Engineer: The target is a protein-tyrosine-phosphatase with this sequence: MLQLCKITDALLIGNARSACSDELIGREGVTLCVNVSKQQPFPSARVGTLRVPVYDDPNENLYKYFDRCADAVQDEAGRGGRTVVYCKNGRSRSATVCVAYLMKHRSLSLTDAFQEGGTVVQ

The starting binder is this nanobody: QVQLVESGGGLVQPGGSLRLSCVASGFTIRTVVMNWFRQAPGKEREFVAGVIVRNGGTYYADSVKGRFTVSRDDAKNTVYLQMNSLKPEDTGVYYCKRIFAGQGSELWGQGTQVTVSS

Where does it sit?

Analyst: Numbering each chain sequentially, the nanobody's framework covers the target helix bearing Glu23, Gly26 and Arg27. CDR2 lies by the target's Thr31, Arg46 and Glu76, while CDR3 reaches its Asp9, Ala10 and the stretch from Arg79 to Arg82. All structures and outcomes here are computed, so real binding may differ.

Engineer: The first variant changes phenylalanine 100 to asparagine and alanine 101 to glycine in CDR3. Phe100 rests on the target's Arg79 and Gly80, while Ala101 meets Ala10 and Arg82 and hydrogen-bonds to Gly80, backbone to backbone. Does the predicted grip weaken or strengthen?

Analyst: It strengthens in the prediction, making this the working design. Asn100 only grazes Gly80, and Gly101 keeps the backbone bond. Less bulk may let the loop settle closer, though this variant cannot separate the two mutations.

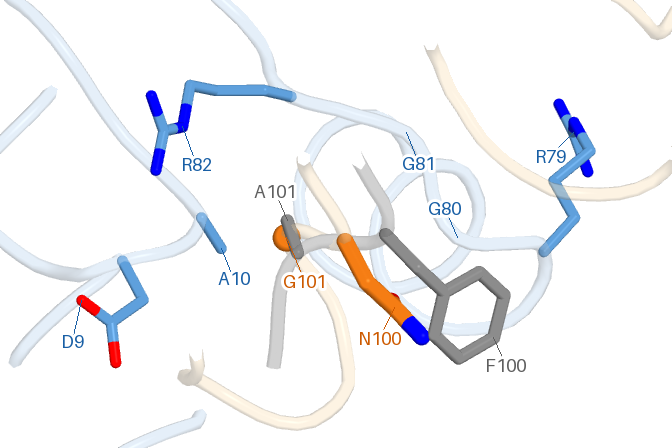
Phenylalanine 100 to asparagine and alanine 101 to glycine near the target's Ala10, Arg79, Gly80 and Arg82, with old side chains gray, new ones orange and target residues blue. In every panel, a dashed line is a polar contact in that particular model; the discussion ignores those that don't recur across predictions.

Engineer: The binder's Gly102 now makes a backbone hydrogen bond with the target's Ala77. Does glycine 102 to aspartate lose or gain predicted affinity against the working design?

Analyst: It is predicted to lose affinity. Asp102 just brushes Ala77 and Gly80, without that bond, and the binder's Arg54 comes off the target's Arg79. A side chain probably disturbs the close backbone approach.

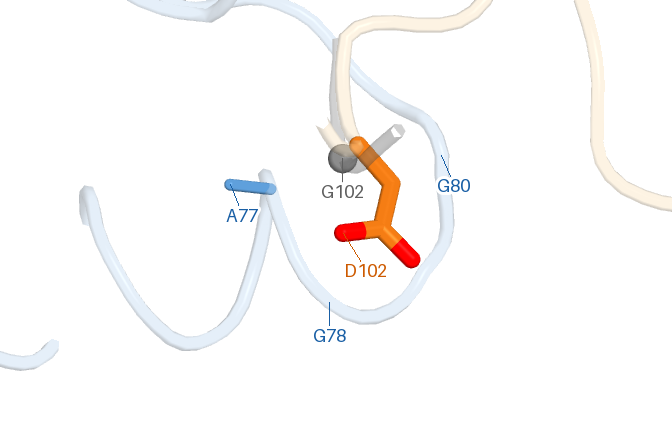
Glycine 102 to aspartate, with the target's Ala77, Gly78 and Gly80.

Engineer: Does glycine 102 to leucine, at that same contact with Ala77, improve or worsen modelled binding?

Analyst: It worsens it greatly in the model. Leu102 skims the target's Asp9, Ala77 and Gly78, and the same backbone bond and Arg54 packing disappear. Since charged and hydrophobic replacements both suffer, space or backbone shape seems to be the constraint. Gly102 stays.

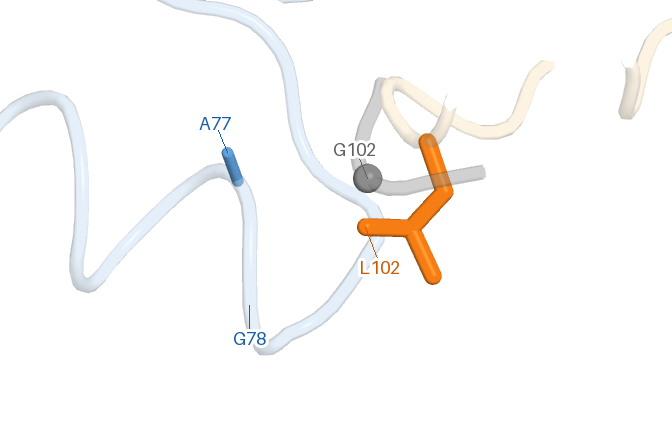
Glycine 102 to leucine, with the target's Ala77 and Gly78.

Engineer: In CDR2, Gly57 hardly reaches the target's Arg46. Would glycine 57 to alanine be an upgrade?

Analyst: Yes, a predicted upgrade, and it joins the working design. Ala57 packs against Arg46. Arginine has a hydrocarbon stem beneath its charged tip, which plausibly offers the new methyl group a resting place.

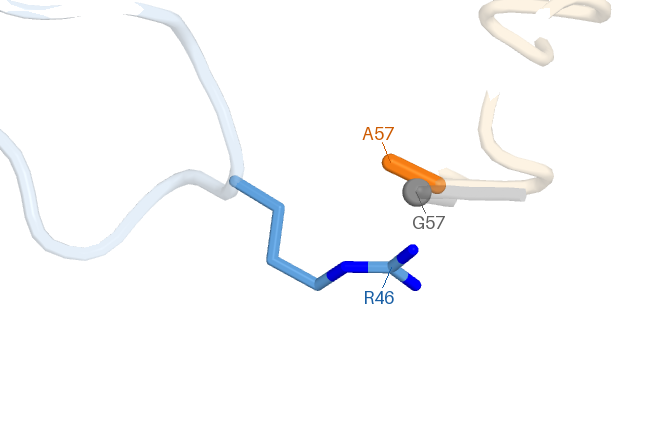
Glycine 57 to alanine beside the target's Arg46.

Engineer: Ser105 in CDR3 lightly touches the target's Asp9. A colleague expects serine 105 to glycine to bind more poorly. Is that so?

Analyst: No, it is predicted to bind more strongly and is carried forward. Gly105 still only grazes Asp9, but neighbouring Glu106 gains a salt bridge with the target's Lys6. Glycine's flexibility may help those charges meet.

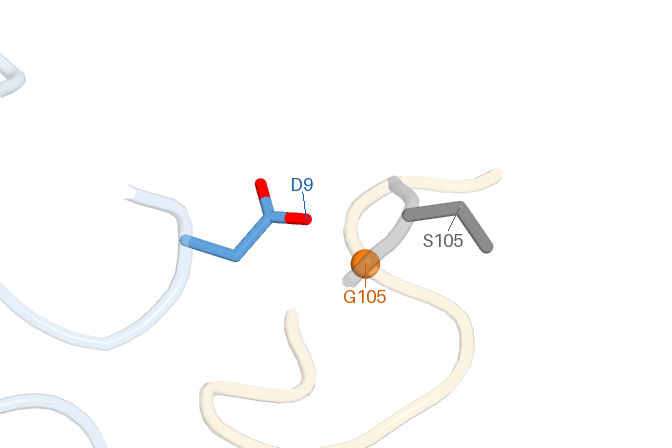
Serine 105 to glycine near the target's Asp9.

Engineer: Take alanine 57 to serine with isoleucine 99 to threonine. Ala57 rests on the target's Arg46, and Ile99 in CDR3 on its Glu28, Gly29 and Arg82. Is the grip weaker or stronger?

Analyst: Weaker, as computed, so neither is kept. Ser57 hydrogen-bonds to the Arg46 backbone, while Thr99 holds Gly29 and Arg82 but loses Glu28. The binder's Gly101 also loses a backbone bond to Ala10, and Glu106 its bridge to Lys6. Reduced nonpolar packing may be responsible, but either mutation could be the cause.

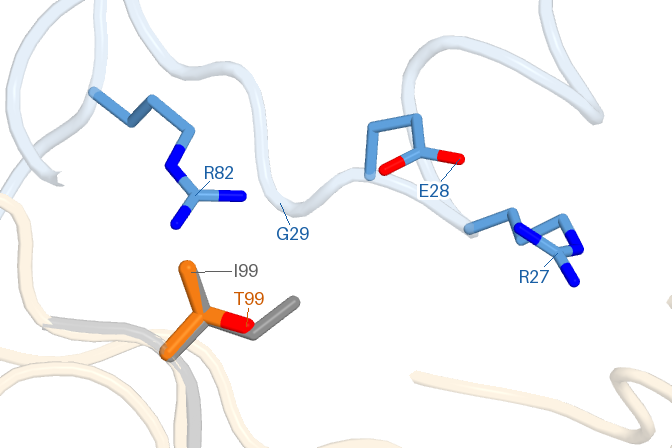
Isoleucine 99 to threonine, with the target's Glu28, Gly29 and Arg82.

Engineer: Ile52 in CDR2 lies against the target's Thr31. Does isoleucine 52 to lysine lose or gain affinity?

Analyst: It loses a great deal of predicted affinity. Lys52 makes only glancing contact with the target's Val30, Thr31, Arg46 and Val47. In CDR3, Ile99 leaves Gly29 and Gly101 loses its bond to Ala10. Lysine likely trades snug hydrophobic packing for a charge with no partner.

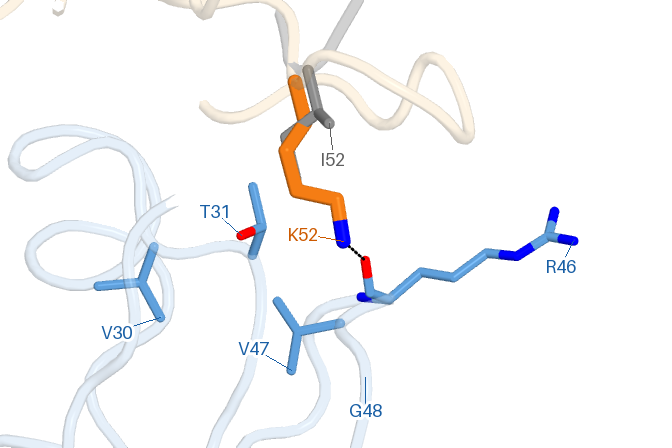
Isoleucine 52 to lysine among the target's Val30, Thr31, Arg46 and Val47.

Engineer: The binder's Asn100 only skims the target's Asp9, Ala77 and Gly80. Does asparagine 100 to glycine improve or worsen binding?

Analyst: It worsens predicted binding. Gly100 just brushes Gly80, and its neighbours lose backbone bonds: Gly101 with the target's Ala10 and Gly81, and Gly102 with Ala77. Asparagine may help shape the loop, which a longer run of glycines could leave too loose.

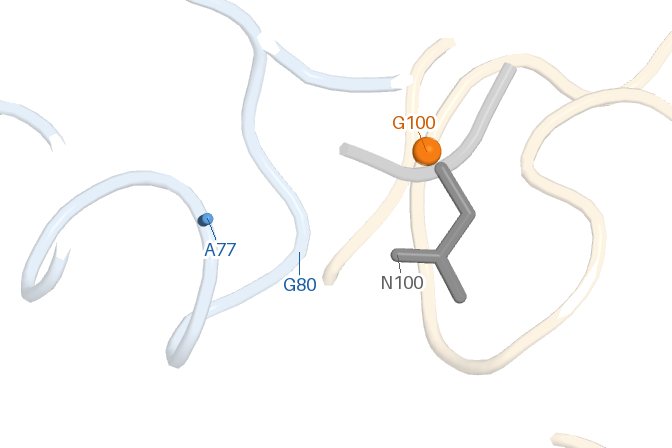
Asparagine 100 to glycine, with the target's Ala77 and Gly80.

Engineer: Suppose we combine alanine 57 to serine with glycine 101 to leucine. Ala57 meets the target's Arg46, and Gly101 bonds to the backbone of its Ala10, Gly80 and Gly81. Is that an upgrade?

Analyst: No, a large predicted downgrade. Ser57 scarcely reaches Arg46, and Leu101 presses on Gly80, Gly81 and Arg82 in place of the backbone bonds. The binder's Asn55 loses a bond to the Arg46 backbone, and Ile99 leaves Gly29 and Arg82. Leucine may wedge the loop away, though serine could contribute.

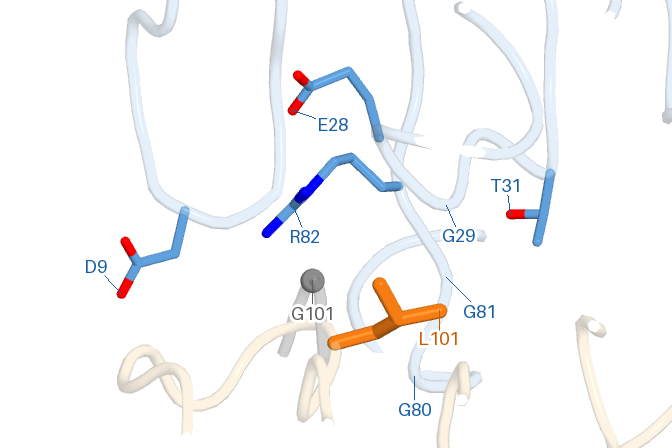
Glycine 101 to leucine, with the target's Gly80, Gly81 and Arg82.

Engineer: Arg54 in CDR2 forms a salt bridge with the target's Glu76 and packs against Arg79, despite their like charges. Is my colleague right to expect poorer binding from arginine 54 to isoleucine?

Analyst: Yes, the prediction agrees. Ile54 finds no lasting contact with the target. Removing any repulsion from Arg79 apparently does not make up for the lost bridge and packing.

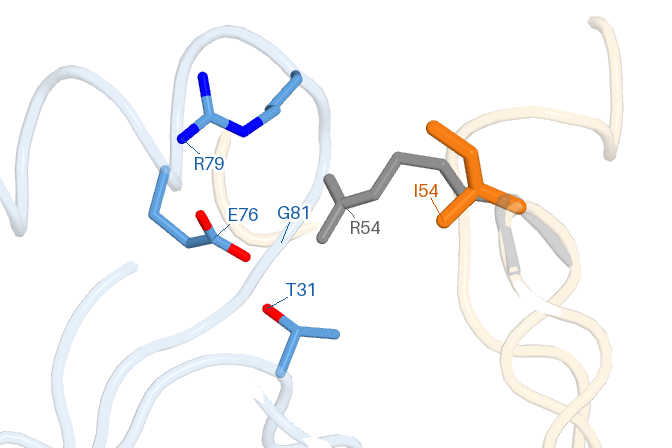
Arginine 54 to isoleucine, with the target's Glu76 and Arg79.

Engineer: Does arginine 54 to tyrosine, beside the same Glu76 and Arg79, weaken or strengthen the grip?

Analyst: It weakens the modelled grip. Tyr54 packs against the target's Thr31 and Arg79 and hydrogen-bonds to Glu76, but a neutral hydroxyl seems a poor substitute for the charge pair. Arg54 remains.

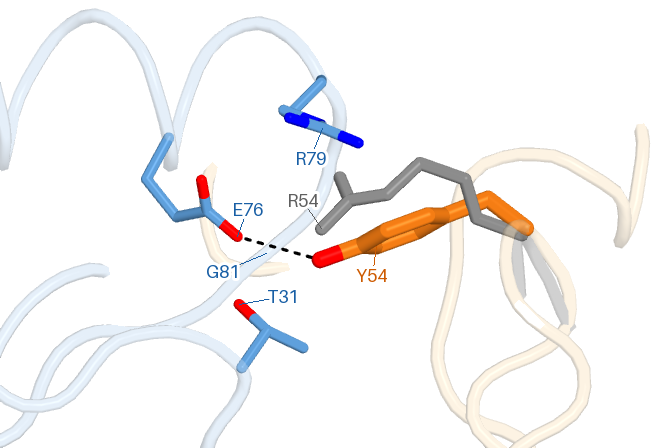
Arginine 54 to tyrosine, with the target's Thr31, Glu76 and Arg79.

Engineer: The binder's Gly105 has only a faint contact with the target's Asp9. Does glycine 105 to leucine lose or gain affinity?

Analyst: It is expected to lose affinity. Leu105 does no more than graze Asp9, while the binder's Glu106 loses Lys6 and Arg54 slips off Arg79. Serine also lacks that Lys6 bridge, suggesting that glycine serves to position its neighbour.

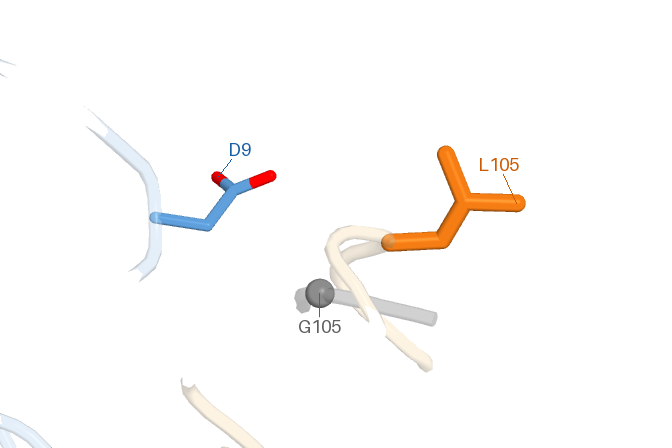
Glycine 105 to leucine near the target's Asp9.

Engineer: The binder's Ala57 sits against the target's Arg46. Does alanine 57 to isoleucine improve or worsen binding?

Analyst: Neither; it looks neutral in the prediction, so alanine stays. Ile57 also packs on Arg46, but the binder's Asn55 loses a bond to that residue's backbone, and Glu106 comes near the like-charged target Glu28. A methyl group appears to be enough.

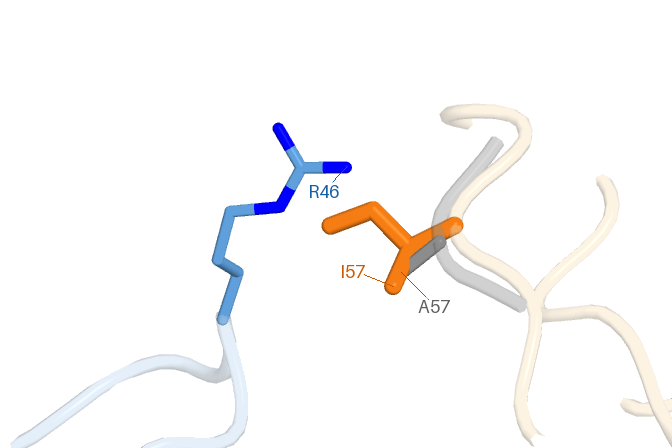
Alanine 57 to isoleucine beside the target's Arg46.

Engineer: Tyr59 in CDR2 covers the target's Gly26 and Ala45. Would tyrosine 59 to aspartate be an upgrade?

Analyst: No, a steep computed downgrade. The binder cannot be placed reliably, so its new contacts are unknown. One possibility is repulsion from the target's nearby Asp22 and Glu23.

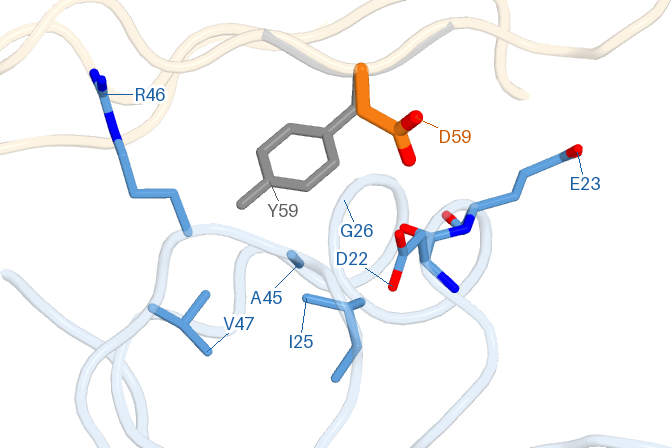
Tyrosine 59 to aspartate, laid onto the working design's pose, with the target's Asp22, Glu23, Gly26 and Ala45.

Engineer: Consider glycine 101 to alanine, restoring the starting residue where the binder's backbone bonds to the target's Ala10, Gly80 and Gly81. My colleague expects poorer binding. Do you agree?

Analyst: Yes, predicted binding is poorer. Ala101 packs against Asp9, Ala10 and Arg82, keeping only the bond to Gly80. The binder's Gly102 and Gln103 gain bonds to Asp9 and Gly78 respectively, but Ile99 loses Glu28, Gly29 and Arg82. Even a methyl group seems to displace the loop, which supports glycine's own contribution here.

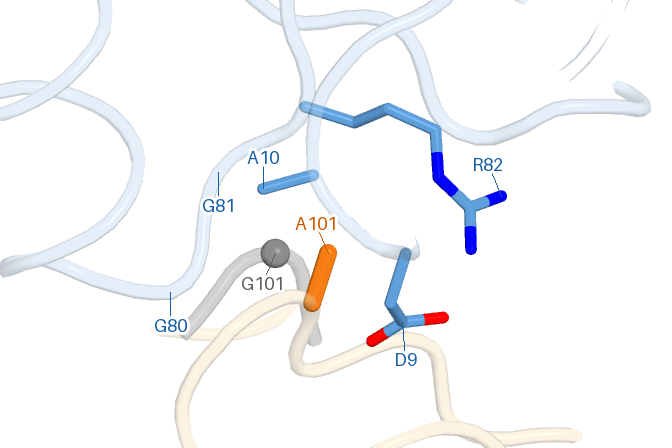
Glycine 101 to alanine, with the target's Asp9, Ala10, Gly80 and Arg82.

Engineer: The binder's own Thr31, in CDR1, brushes the target's Arg79, Gly80 and Gly81. Does threonine 31 to leucine weaken or strengthen the grip?

Analyst: Neither, the predicted grip is essentially unchanged, and threonine is retained. Leu31 makes the same light contacts, although Gly101 loses its bond to the target's Ala10. This position probably lies too near the edge to matter much.

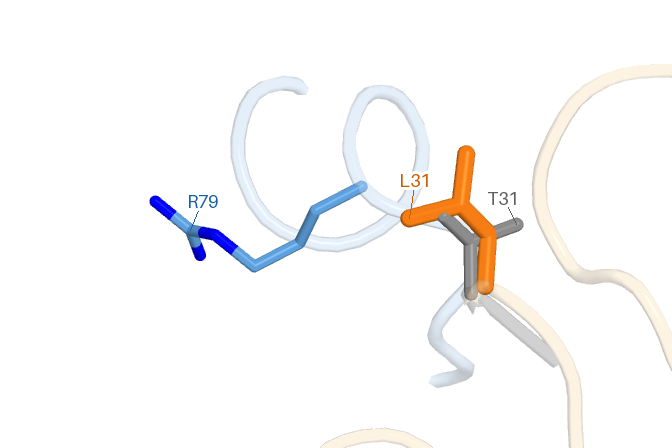
The binder's threonine 31 to leucine near the target's Arg79.

Engineer: Now asparagine 55 to glutamate with glycine 101 to tryptophan. Asn55 in CDR2 hydrogen-bonds with the target's Arg46, and Gly101 with its Ala10, Gly80 and Gly81. Is affinity lost or gained?

Analyst: Predicted affinity falls sharply, and no trustworthy binding arrangement emerges. Tryptophan is unlikely to fit where alanine is already unfavorable, but glutamate's share cannot be separated out.

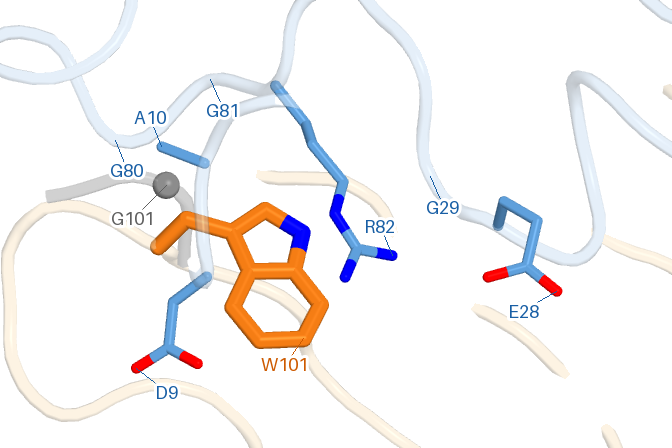
Glycine 101 to tryptophan, with the target's Ala10, Gly80, Gly81 and Arg82.

Engineer: The binder's Tyr59 still rests on the target's Gly26 and Ala45. Does tyrosine 59 to glutamine improve or worsen binding?

Analyst: Neither; modelled binding is comparable, so tyrosine stays. Gln59 packs against Asp22 and Gly26, while the binder's Asn55 loses a bond to the Arg46 backbone. The ring seems dispensable, so aspartate's problem is more likely its charge or short reach.

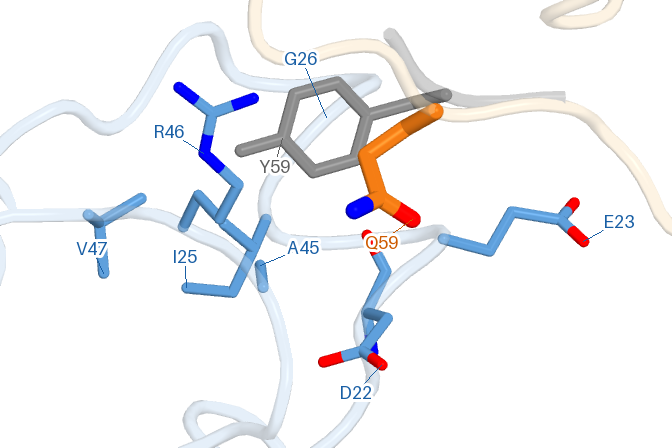
Tyrosine 59 to glutamine, with the target's Asp22, Gly26 and Ala45.

Engineer: Which design comes out best overall?

Analyst: The working design carrying glycine 57 to alanine, phenylalanine 100 to asparagine, alanine 101 to glycine and serine 105 to glycine. It is predicted to bind far better than the start, with a confidently modelled interface. Its sequence is: QVQLVESGGGLVQPGGSLRLSCVASGFTIRTVVMNWFRQAPGKEREFVAGVIVRNGATYYADSVKGRFTVSRDDAKNTVYLQMNSLKPEDTGVYYCKRINGGQGGELWGQGTQVTVSS

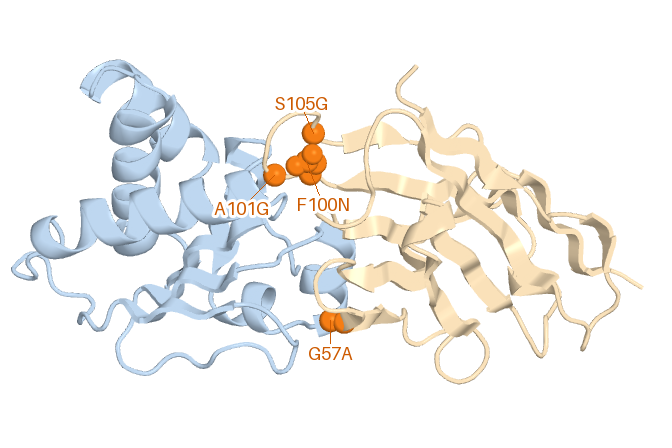
The final complex, with the target pale blue, the binder pale orange and side chains that differ from the start as orange spheres.

Engineer: What does this target want from a binder?

Analyst: The predictions favor a CDR3 that approaches backbone first, with Gly101 and Gly102 bonding to the target's Ala10, Ala77, Gly80 and Gly81. Asn100 seems to support that shape, Ile99 supplies packing, and Gly105 appears to let Glu106, which pairs with the target's Arg82, also reach Lys6.

In CDR2 they favor hydrophobic Ile52 against the target's Thr31, positive Arg54 opposite Glu76, a nonpolar side chain at 57 against Arg46, and neutral tyrosine or glutamine at 59. The binder's Asn35, Phe37 and Phe47 hold the helix around Gly26 and Arg27, and Asn55 bonds to Arg46, though none is varied alone.

They disfavor side chains at 101, 102 and 105, glycine at 100, lysine at 52, aspartate at 59 and giving up the charge at 54.